# Nanobody substitutions against a Novosphingobium antibiotic biosynthesis monooxygenase

Target, antibiotic biosynthesis monooxygenase from Novosphingobium: MTFAKQYVLTAAEDKVTDLKLALLALAIRVRSIPGASGVEVLQDRDDPANFLFIEHWDSAEAHQSGGKLLGKEAFAPIMGAIGAPPKAYSLDSLMD

Starting nanobody, numbered sequentially along the chain: EVQLVESGGGLVQAGGSLRLSCVASGIPIDSLYLAWYRQPPGNERDWVATIFGDRIFYADSVKGRFTVSRDNAKNTLYLQMNSLEPEDTATYYCWDLFMDIWGQGTLVTVSS

The predicted pose of the binder on its target:
Amino acid sequence: MTFAKQYVLTAAEDKVTDLKLALLALAIRVRSIPGASGVEVLQDRDDPANFLFIEHWDSAEAHQSGGKLLGKEAFAPIMGAIGAPPKAYSLDSLMD
Amino acid sequence: EVQLVESGGGLVQAGGSLRLSCVASGIPIDSLYLAWYRQPPGNERDWVATIFGDRIFYADSVKGRFTVSRDNAKNTLYLQMNSLEPEDTATYYCWDLFMDIWGQGTLVTVSS
């Protein structure tokens, strides 16, 4: 089974655009990592401060290795834009 | 192998203080994205606090009473709990957001 990592993120006040741009930039970087098979960036239509960031990986091991390649600086724009702690889910992808 | 181990729980009277520790092994603690959660008896786990880079977030119910700190030399995350109330009674867990790793928990009981 392939692996997915889902993050739920909430923008701080006046940071919705900053968070959106940070997530889109992160998605480009994640898509280039060996073993990453896709990224989805979704915004809640009813509450635009809320986002889902969904990574698809060949395996949990690929995700763990990919995180090391990104480094901490990749998350700095996201840390500056969130107003609540992110939630995270480690998931099995049931459709292939 | 990355592991998280909590300690420092115990019995304390209302108004008292405790400091919980979460010791990381297998990775430097400043490479983790850590949170404290608690599970009151018979209830679901509730979020308490998160340290995420230089950002620290607290649940409204603990703001001003609880403080998170990190000691990189000891590879340890701390939760300083002051002005404890009976509703703070719970098993406290540390958790890493990125790897989805939980500690075993440490029980805090606050008597009235």

All structures and binding outcomes here were predicted computationally, and none was measured.

## Trial 1

With Phe57→Glu and Asp100→Asn, the binder was predicted to form its complex far less readily than the starting design, which remained the template. Phe57, in CDR2, had lain along the target's Ile82–Pro85 loop, and Asp100, in CDR3, against target Ser90. The variant could not be placed reliably. Glutamate seemed ill suited to that nonpolar loop, but either substitution could have been responsible.

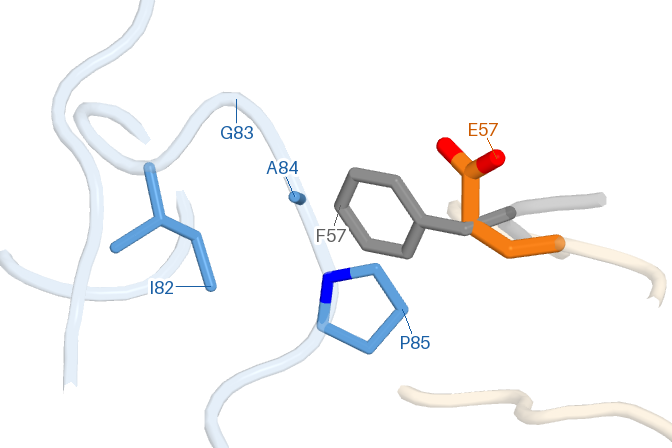
Phe57→Glu beside target Ile82–Pro85, with the old side chain gray, the new one orange and target residues blue. Each close-up shows one of several predicted models, with close polar atoms joined by dashes; the text goes by what most predictions agree on, which may be fewer bonds.

## Trial 2

Relative to the template, Asp30→Trp did not appreciably alter the predicted association. This CDR1 aspartate had made a salt bridge and a backbone hydrogen bond with target Lys72, which tryptophan only grazed. Binder Phe98 also left target Gly67. The salt bridge seemed dispensable, but the substitution was not kept.

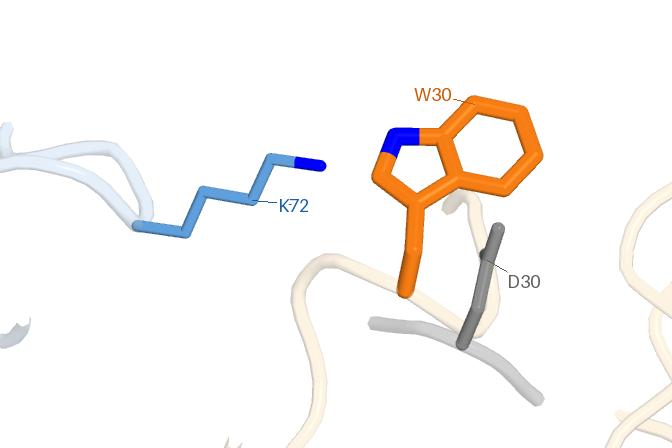
Asp30→Trp beside target Lys72.

## Trial 3

The predicted effect of Phe57→Ile on binding was a large reduction, and the template stood. With the ring gone from the target's Ile82–Pro85 loop, no dependable pose emerged. Isoleucine is also hydrophobic, so the loop probably needed the broad, flat face of an aromatic side chain.

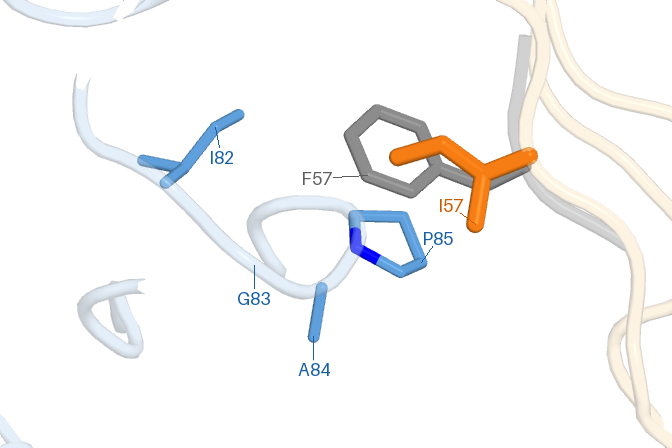
Phe57→Ile beside target Ile82–Pro85, with the variant laid onto the earlier design's pose.

## Trial 4

The variant with Phe52→Tyr and Phe57→Tyr was a weaker predicted binder than the template and was dropped. In CDR2, Phe52 had nestled among target Met79, Ile82 and Pro86, and Phe57 had covered the adjoining loop. Either added hydroxyl might have been costly to bury, but the variant's pose was too uncertain to tell.

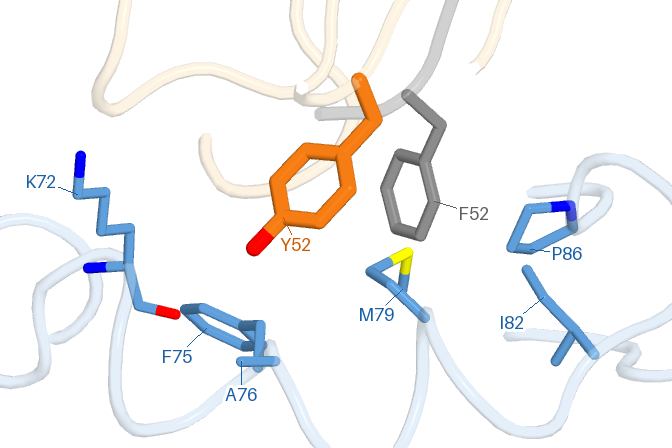
Phe52→Tyr near target Met79, Ile82 and Pro86.

## Trial 5

The Leu97→Tyr variant looked like a better binder in the prediction and became the template. This CDR3 leucine had rested against target Tyr7, Pro86 and Ala88. Tyrosine kept the backbone hydrogen bond to target Lys5 and the contact with Pro86, and added a hydrogen bond to the Pro86 backbone, a plausible source of the gain.

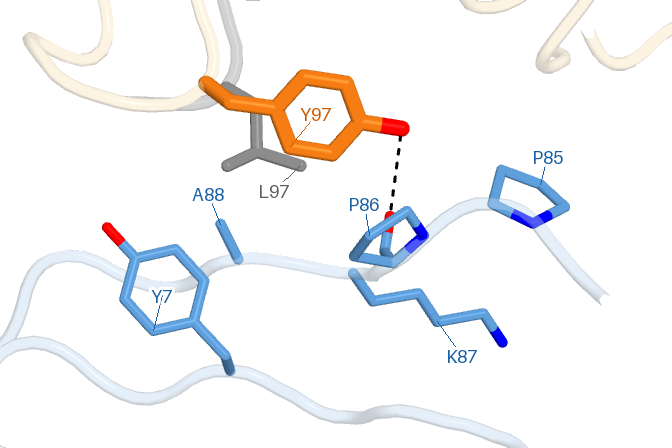
Leu97→Tyr near target Tyr7, Pro86 and Ala88.

## Trial 6

With Tyr97→Thr, the complex was expected to form less readily, so tyrosine stayed. Threonine lost the hydrogen bonds to target Lys5 and Pro86 and only brushed Lys5, Tyr7 and Ala88. It was probably too short to reach Pro86 in this pose, and a new contact between binder Tyr33 and target Lys72 did not compensate.

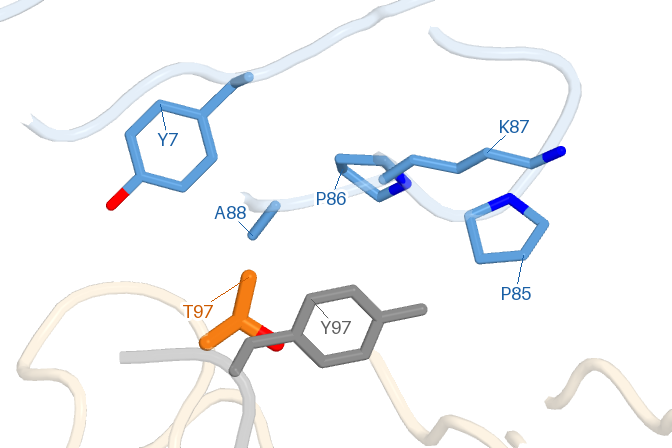
Tyr97→Thr near target Tyr7, Pro86 and Ala88.

## Trial 7

Relative to the template, Ser31→Trp with Phe57→Trp strengthened the predicted association, and both were carried forward. Ser31, in CDR1, had had no steady partner, whereas Trp31 leaned on target Lys72. Trp57 still covered the target's Ile82–Pro85 loop and extended to Pro86. Either larger ring could have helped by burying more surface.

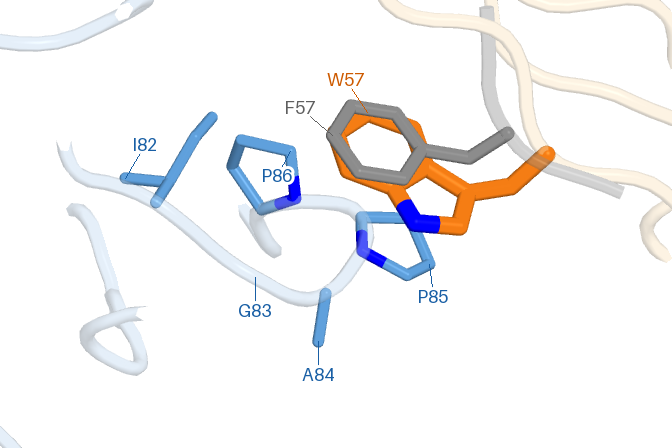
Phe57→Trp beside target Ile82–Pro86.

## Trial 8

The computed effect of Asp30→Phe with Tyr97→Arg was a large reduction in binding, and neither was kept. The pair removed Asp30's salt bridge to target Lys72 and the ring of Tyr97 from target Pro86 and Lys87, leaving no trustworthy pose. Since position 30 had tolerated tryptophan, I suspected the arginine, placed near target lysines, though it was never tried alone.

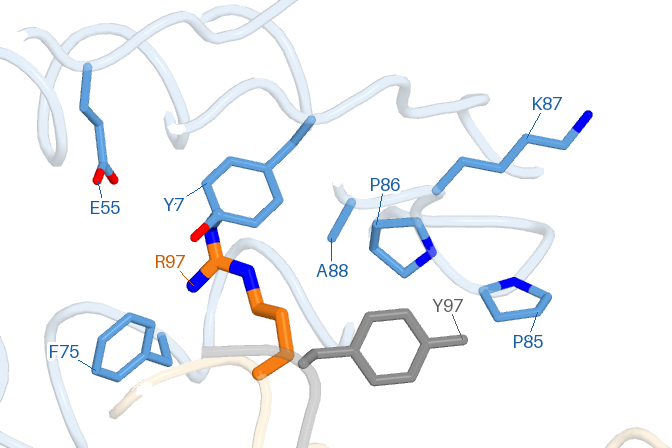
Tyr97→Arg near target Tyr7, Pro86 and Lys87.

## Trial 9

The Tyr97→Leu variant was a weaker predicted binder than the template, which stood. Leucine again contacted target Tyr7, Pro86 and Ala88, but lacked tyrosine's hydrogen bonds to Lys5 and the Pro86 backbone. This reversal of trial 5 supported the idea that polar anchoring helped in this pose.

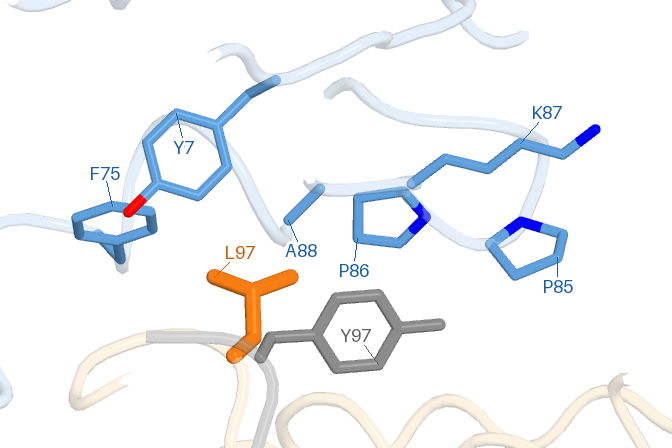
Tyr97→Leu near target Tyr7, Pro86 and Ala88.

## Trial 10

The Asp100→Phe variant looked like a far worse binder in the model and was discarded. Aspartate had hydrogen-bonded to target Ser90, while phenylalanine spread over Lys5, Tyr7 and Ala88–Ser90 without that bond. The backbone hydrogen bond of binder Tyr97 moved from target Lys5 to Tyr7. Wider contact apparently could not replace a polar partner for these strands.

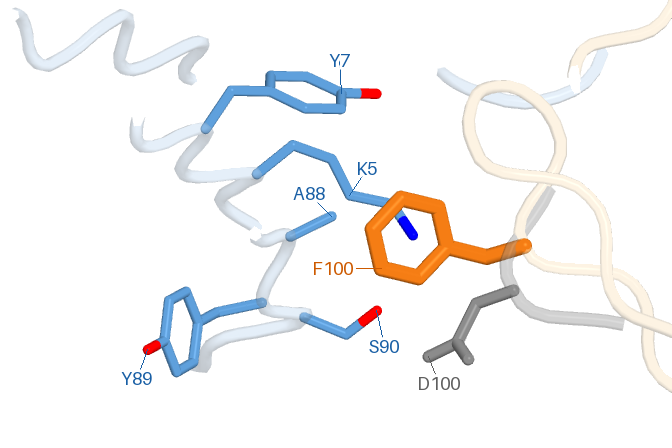
Asp100→Phe near target Lys5, Tyr7 and Ala88–Ser90.

## Trial 11

With Tyr33→Glu, the complex was predicted to form more readily, and this became the template. In CDR1, tyrosine had pressed against target Phe75 and Met79, whereas glutamate scarcely reached Met79. Binder Trp57 gained a hydrogen bond to the backbone of target Gly83, while binder Phe52 left Ile82. The contacts did not clearly explain the gain, though removing bulk may have let neighbors settle.

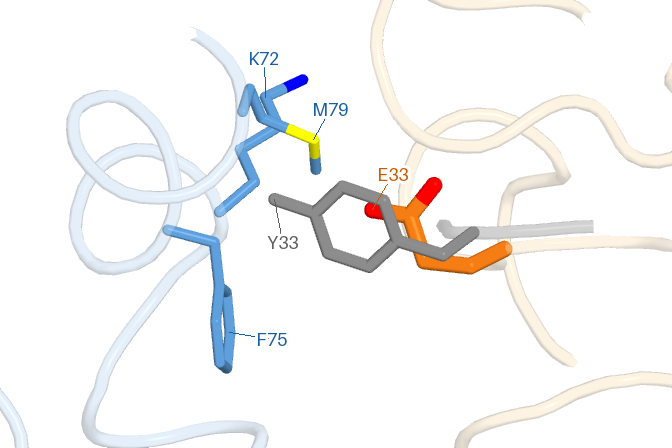
Tyr33→Glu near target Lys72, Phe75 and Met79.

## Trial 12

Relative to the template, Arg55→Lys with Met99→Leu left the predicted association about the same, and neither was adopted. Arg55, in CDR2, had hydrogen-bonded to the backbones of target Met79 and Ile82, and lysine held only Ile82. In CDR3, Leu99 met target Gln64 as methionine had. Binder Trp57 lost its bond to target Gly83, suggesting that bond was not essential.

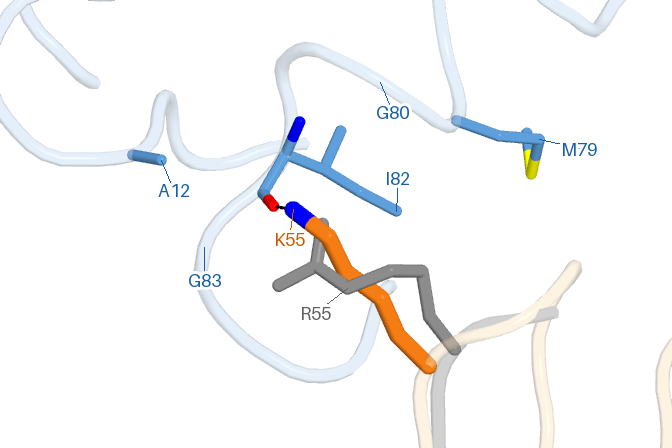
Arg55→Lys near target Met79 and Ile82.

## Trial 13

The predicted effect of Trp57→Leu was a large reduction in binding, so tryptophan stayed. Its ring had spanned target Ile82–Pro86, with a hydrogen bond to the Gly83 backbone, and the leucine variant found no convincing pose. As with isoleucine, an aliphatic side chain seemed unable to cover this loop.

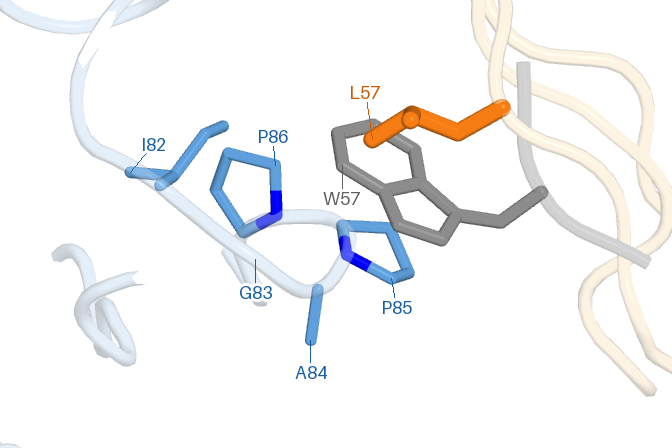
Trp57→Leu beside target Ile82–Pro86.

## Trial 14

The Trp31→Asp variant was about equal to the template in predicted binding and was not adopted. Tryptophan had by now been lying against target Lys68 and Gly71, while aspartate only skimmed Lys72. Binder Trp57 again lost its bond to target Gly83. Trp31 apparently contributed little in this pose, hinting that Trp57 had mattered more in trial 7.

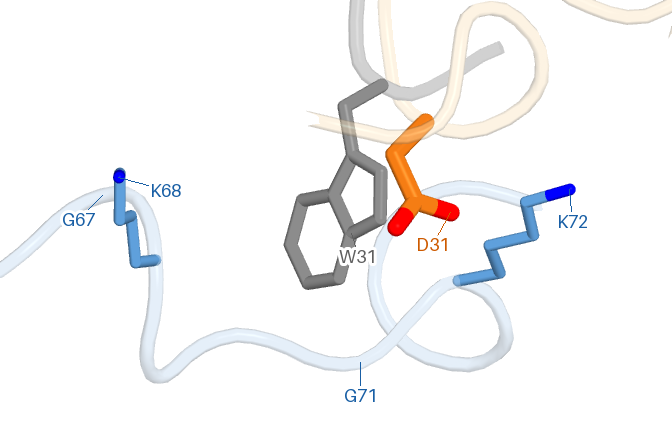
Trp31→Asp near target Lys68, Gly71 and Lys72.

## Trial 15

The variant with Glu33→Pro and Tyr97→Val looked like a better binder in the prediction and became the template. Glu33 had hardly engaged the target, but Pro33 met target Pro86. Val97 also contacted Pro86, without tyrosine's hydrogen bonds.

The pose shifted, bringing binder Trp31 against target Lys72, Phe75 and Met79. Binder Trp57 left Pro86, Phe98 lost its backbone bond to target Lys5, and Asp100 no longer lay as closely against Ser90. Two compact side chains may have allowed a better nonpolar fit, but neither could be credited alone.

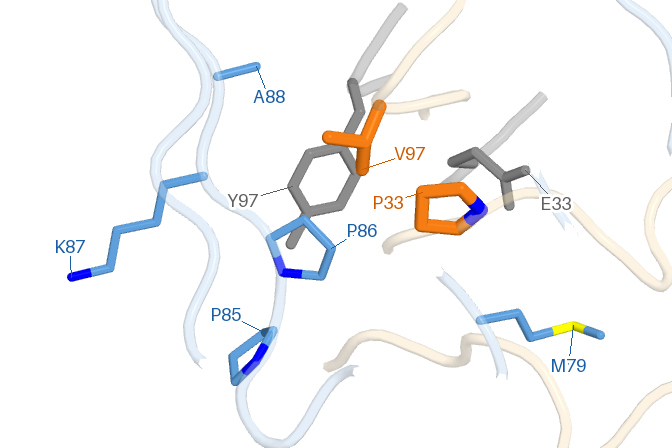
Tyr97→Val and Glu33→Pro near target Met79 and Pro85–Ala88.

## Trial 16

With Val97→Leu and Met99→Leu, the complex was expected to form less readily, and the template stood. Both positions kept their target contacts, Pro86 and Gly67 respectively, and gained backbone hydrogen bonds, Leu97 to Lys5 and Leu99 to Gln64. However, binder Pro33 left target Pro86, and binder Phe98 moved from target Leu9 toward Gly67 and Leu70. That rearrangement may have outweighed the new bonds.

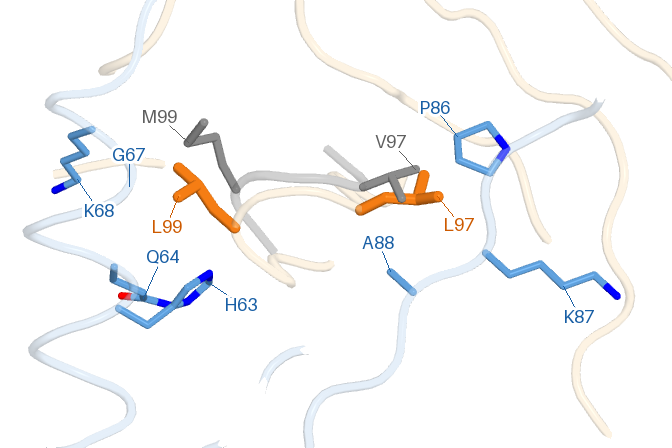
Val97→Leu and Met99→Leu near target Gln64, Gly67, Pro86 and Ala88.

## Trial 17

Relative to the template, Trp31→Ser with Thr50→Met greatly weakened the predicted association, and both were dropped. Trp31 had covered target Gly71, Lys72, Phe75 and Met79, whereas serine made only glancing contact with Lys72. In CDR2, Met50 met target Pro85 as threonine had, but binder Pro33 and Phe52 both lost Pro86. Trp31 may have become important after the pose shifted, or methionine may have crowded its neighbors.

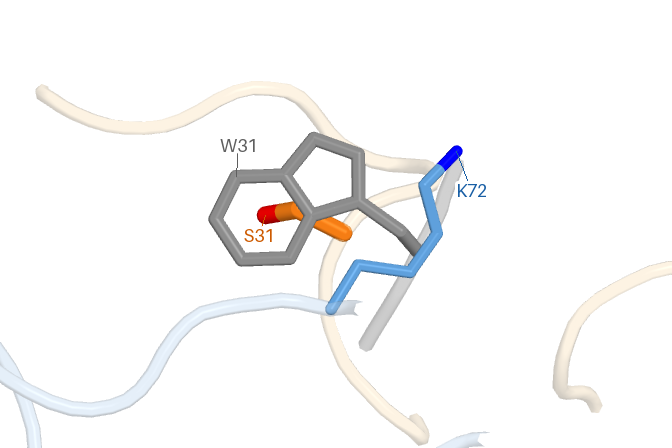
Trp31→Ser near target Lys72, with the old binder laid onto the new pose.

## Trial 18

The computed effect of Asp100→Leu was a large reduction in binding, and it was not kept. Aspartate had formed a salt bridge with target Lys5 and a hydrogen bond with Ser90. Leucine lay against Lys5 and Ala88–Ser90 but could make neither interaction. Binder Phe98 also lost target Leu9 and shifted its backbone bond from Tyr7 to Lys5. As in trial 10, a hydrophobic replacement seemed to unsettle CDR3.

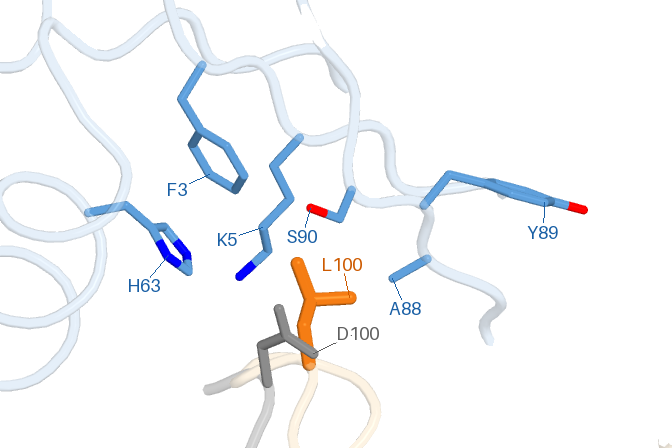
Asp100→Leu near target Lys5 and Ala88–Ser90.

## The final design

The best design came from trial 15 and differed from the start by Ser31→Trp, Tyr33→Pro, Phe57→Trp and Leu97→Val. It was predicted to bind far better than the starting nanobody, with a confidently modelled interface.

Final sequence: EVQLVESGGGLVQAGGSLRLSCVASGIPIDWLPLAWYRQPPGNERDWVATIFGDRIWYADSVKGRFTVSRDNAKNTLYLQMNSLEPEDTATYYCWDVFMDIWGQGTLVTVSS

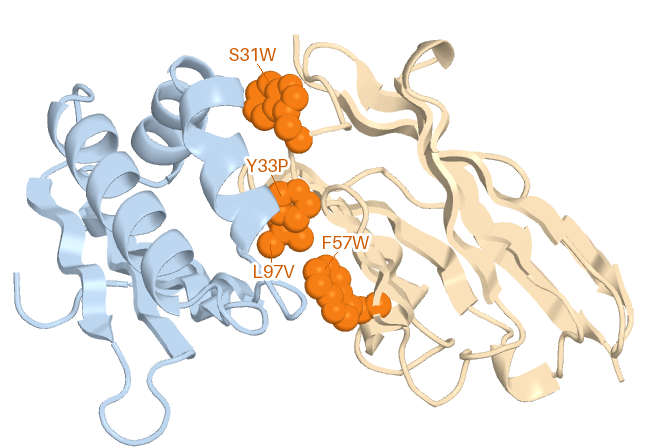
The final complex, with the target pale blue, the binder pale orange and the side chains that differ from the start as orange spheres.

## What this target wants from a binder

The predictions most clearly favored two features. One was an aromatic ring, tryptophan or phenylalanine, at binder position 57, covering the target's Ile82–Pro85 loop. The other was aspartate at binder position 100, paired with target Lys5 and Ser90.

The final model also had extensive nonpolar contact. Binder Trp31 and Phe52 lay on the target's helical surface around Met79, and binder Phe98 reached target Tyr7, Leu9, Phe75 and Pro86. Binder Trp47 and Thr50 met target Pro85, while Arg55 hydrogen-bonded to the backbone of target Ile82. These positions were less well tested individually.

Preferences at binder position 97 seemed to depend on the pose. Tyrosine was favored over leucine and threonine at first, but valine paired with Pro33, both against target Pro86, did better still. Binder position 30 tolerated the loss of its salt bridge.

The predictions argued against aliphatic side chains at binder position 57, hydrophobic ones at 100 and, more tentatively, a bulky tyrosine at 33. They also disfavored added contacts that came at the cost of the aspartate's polar bonds or the surrounding nonpolar fit.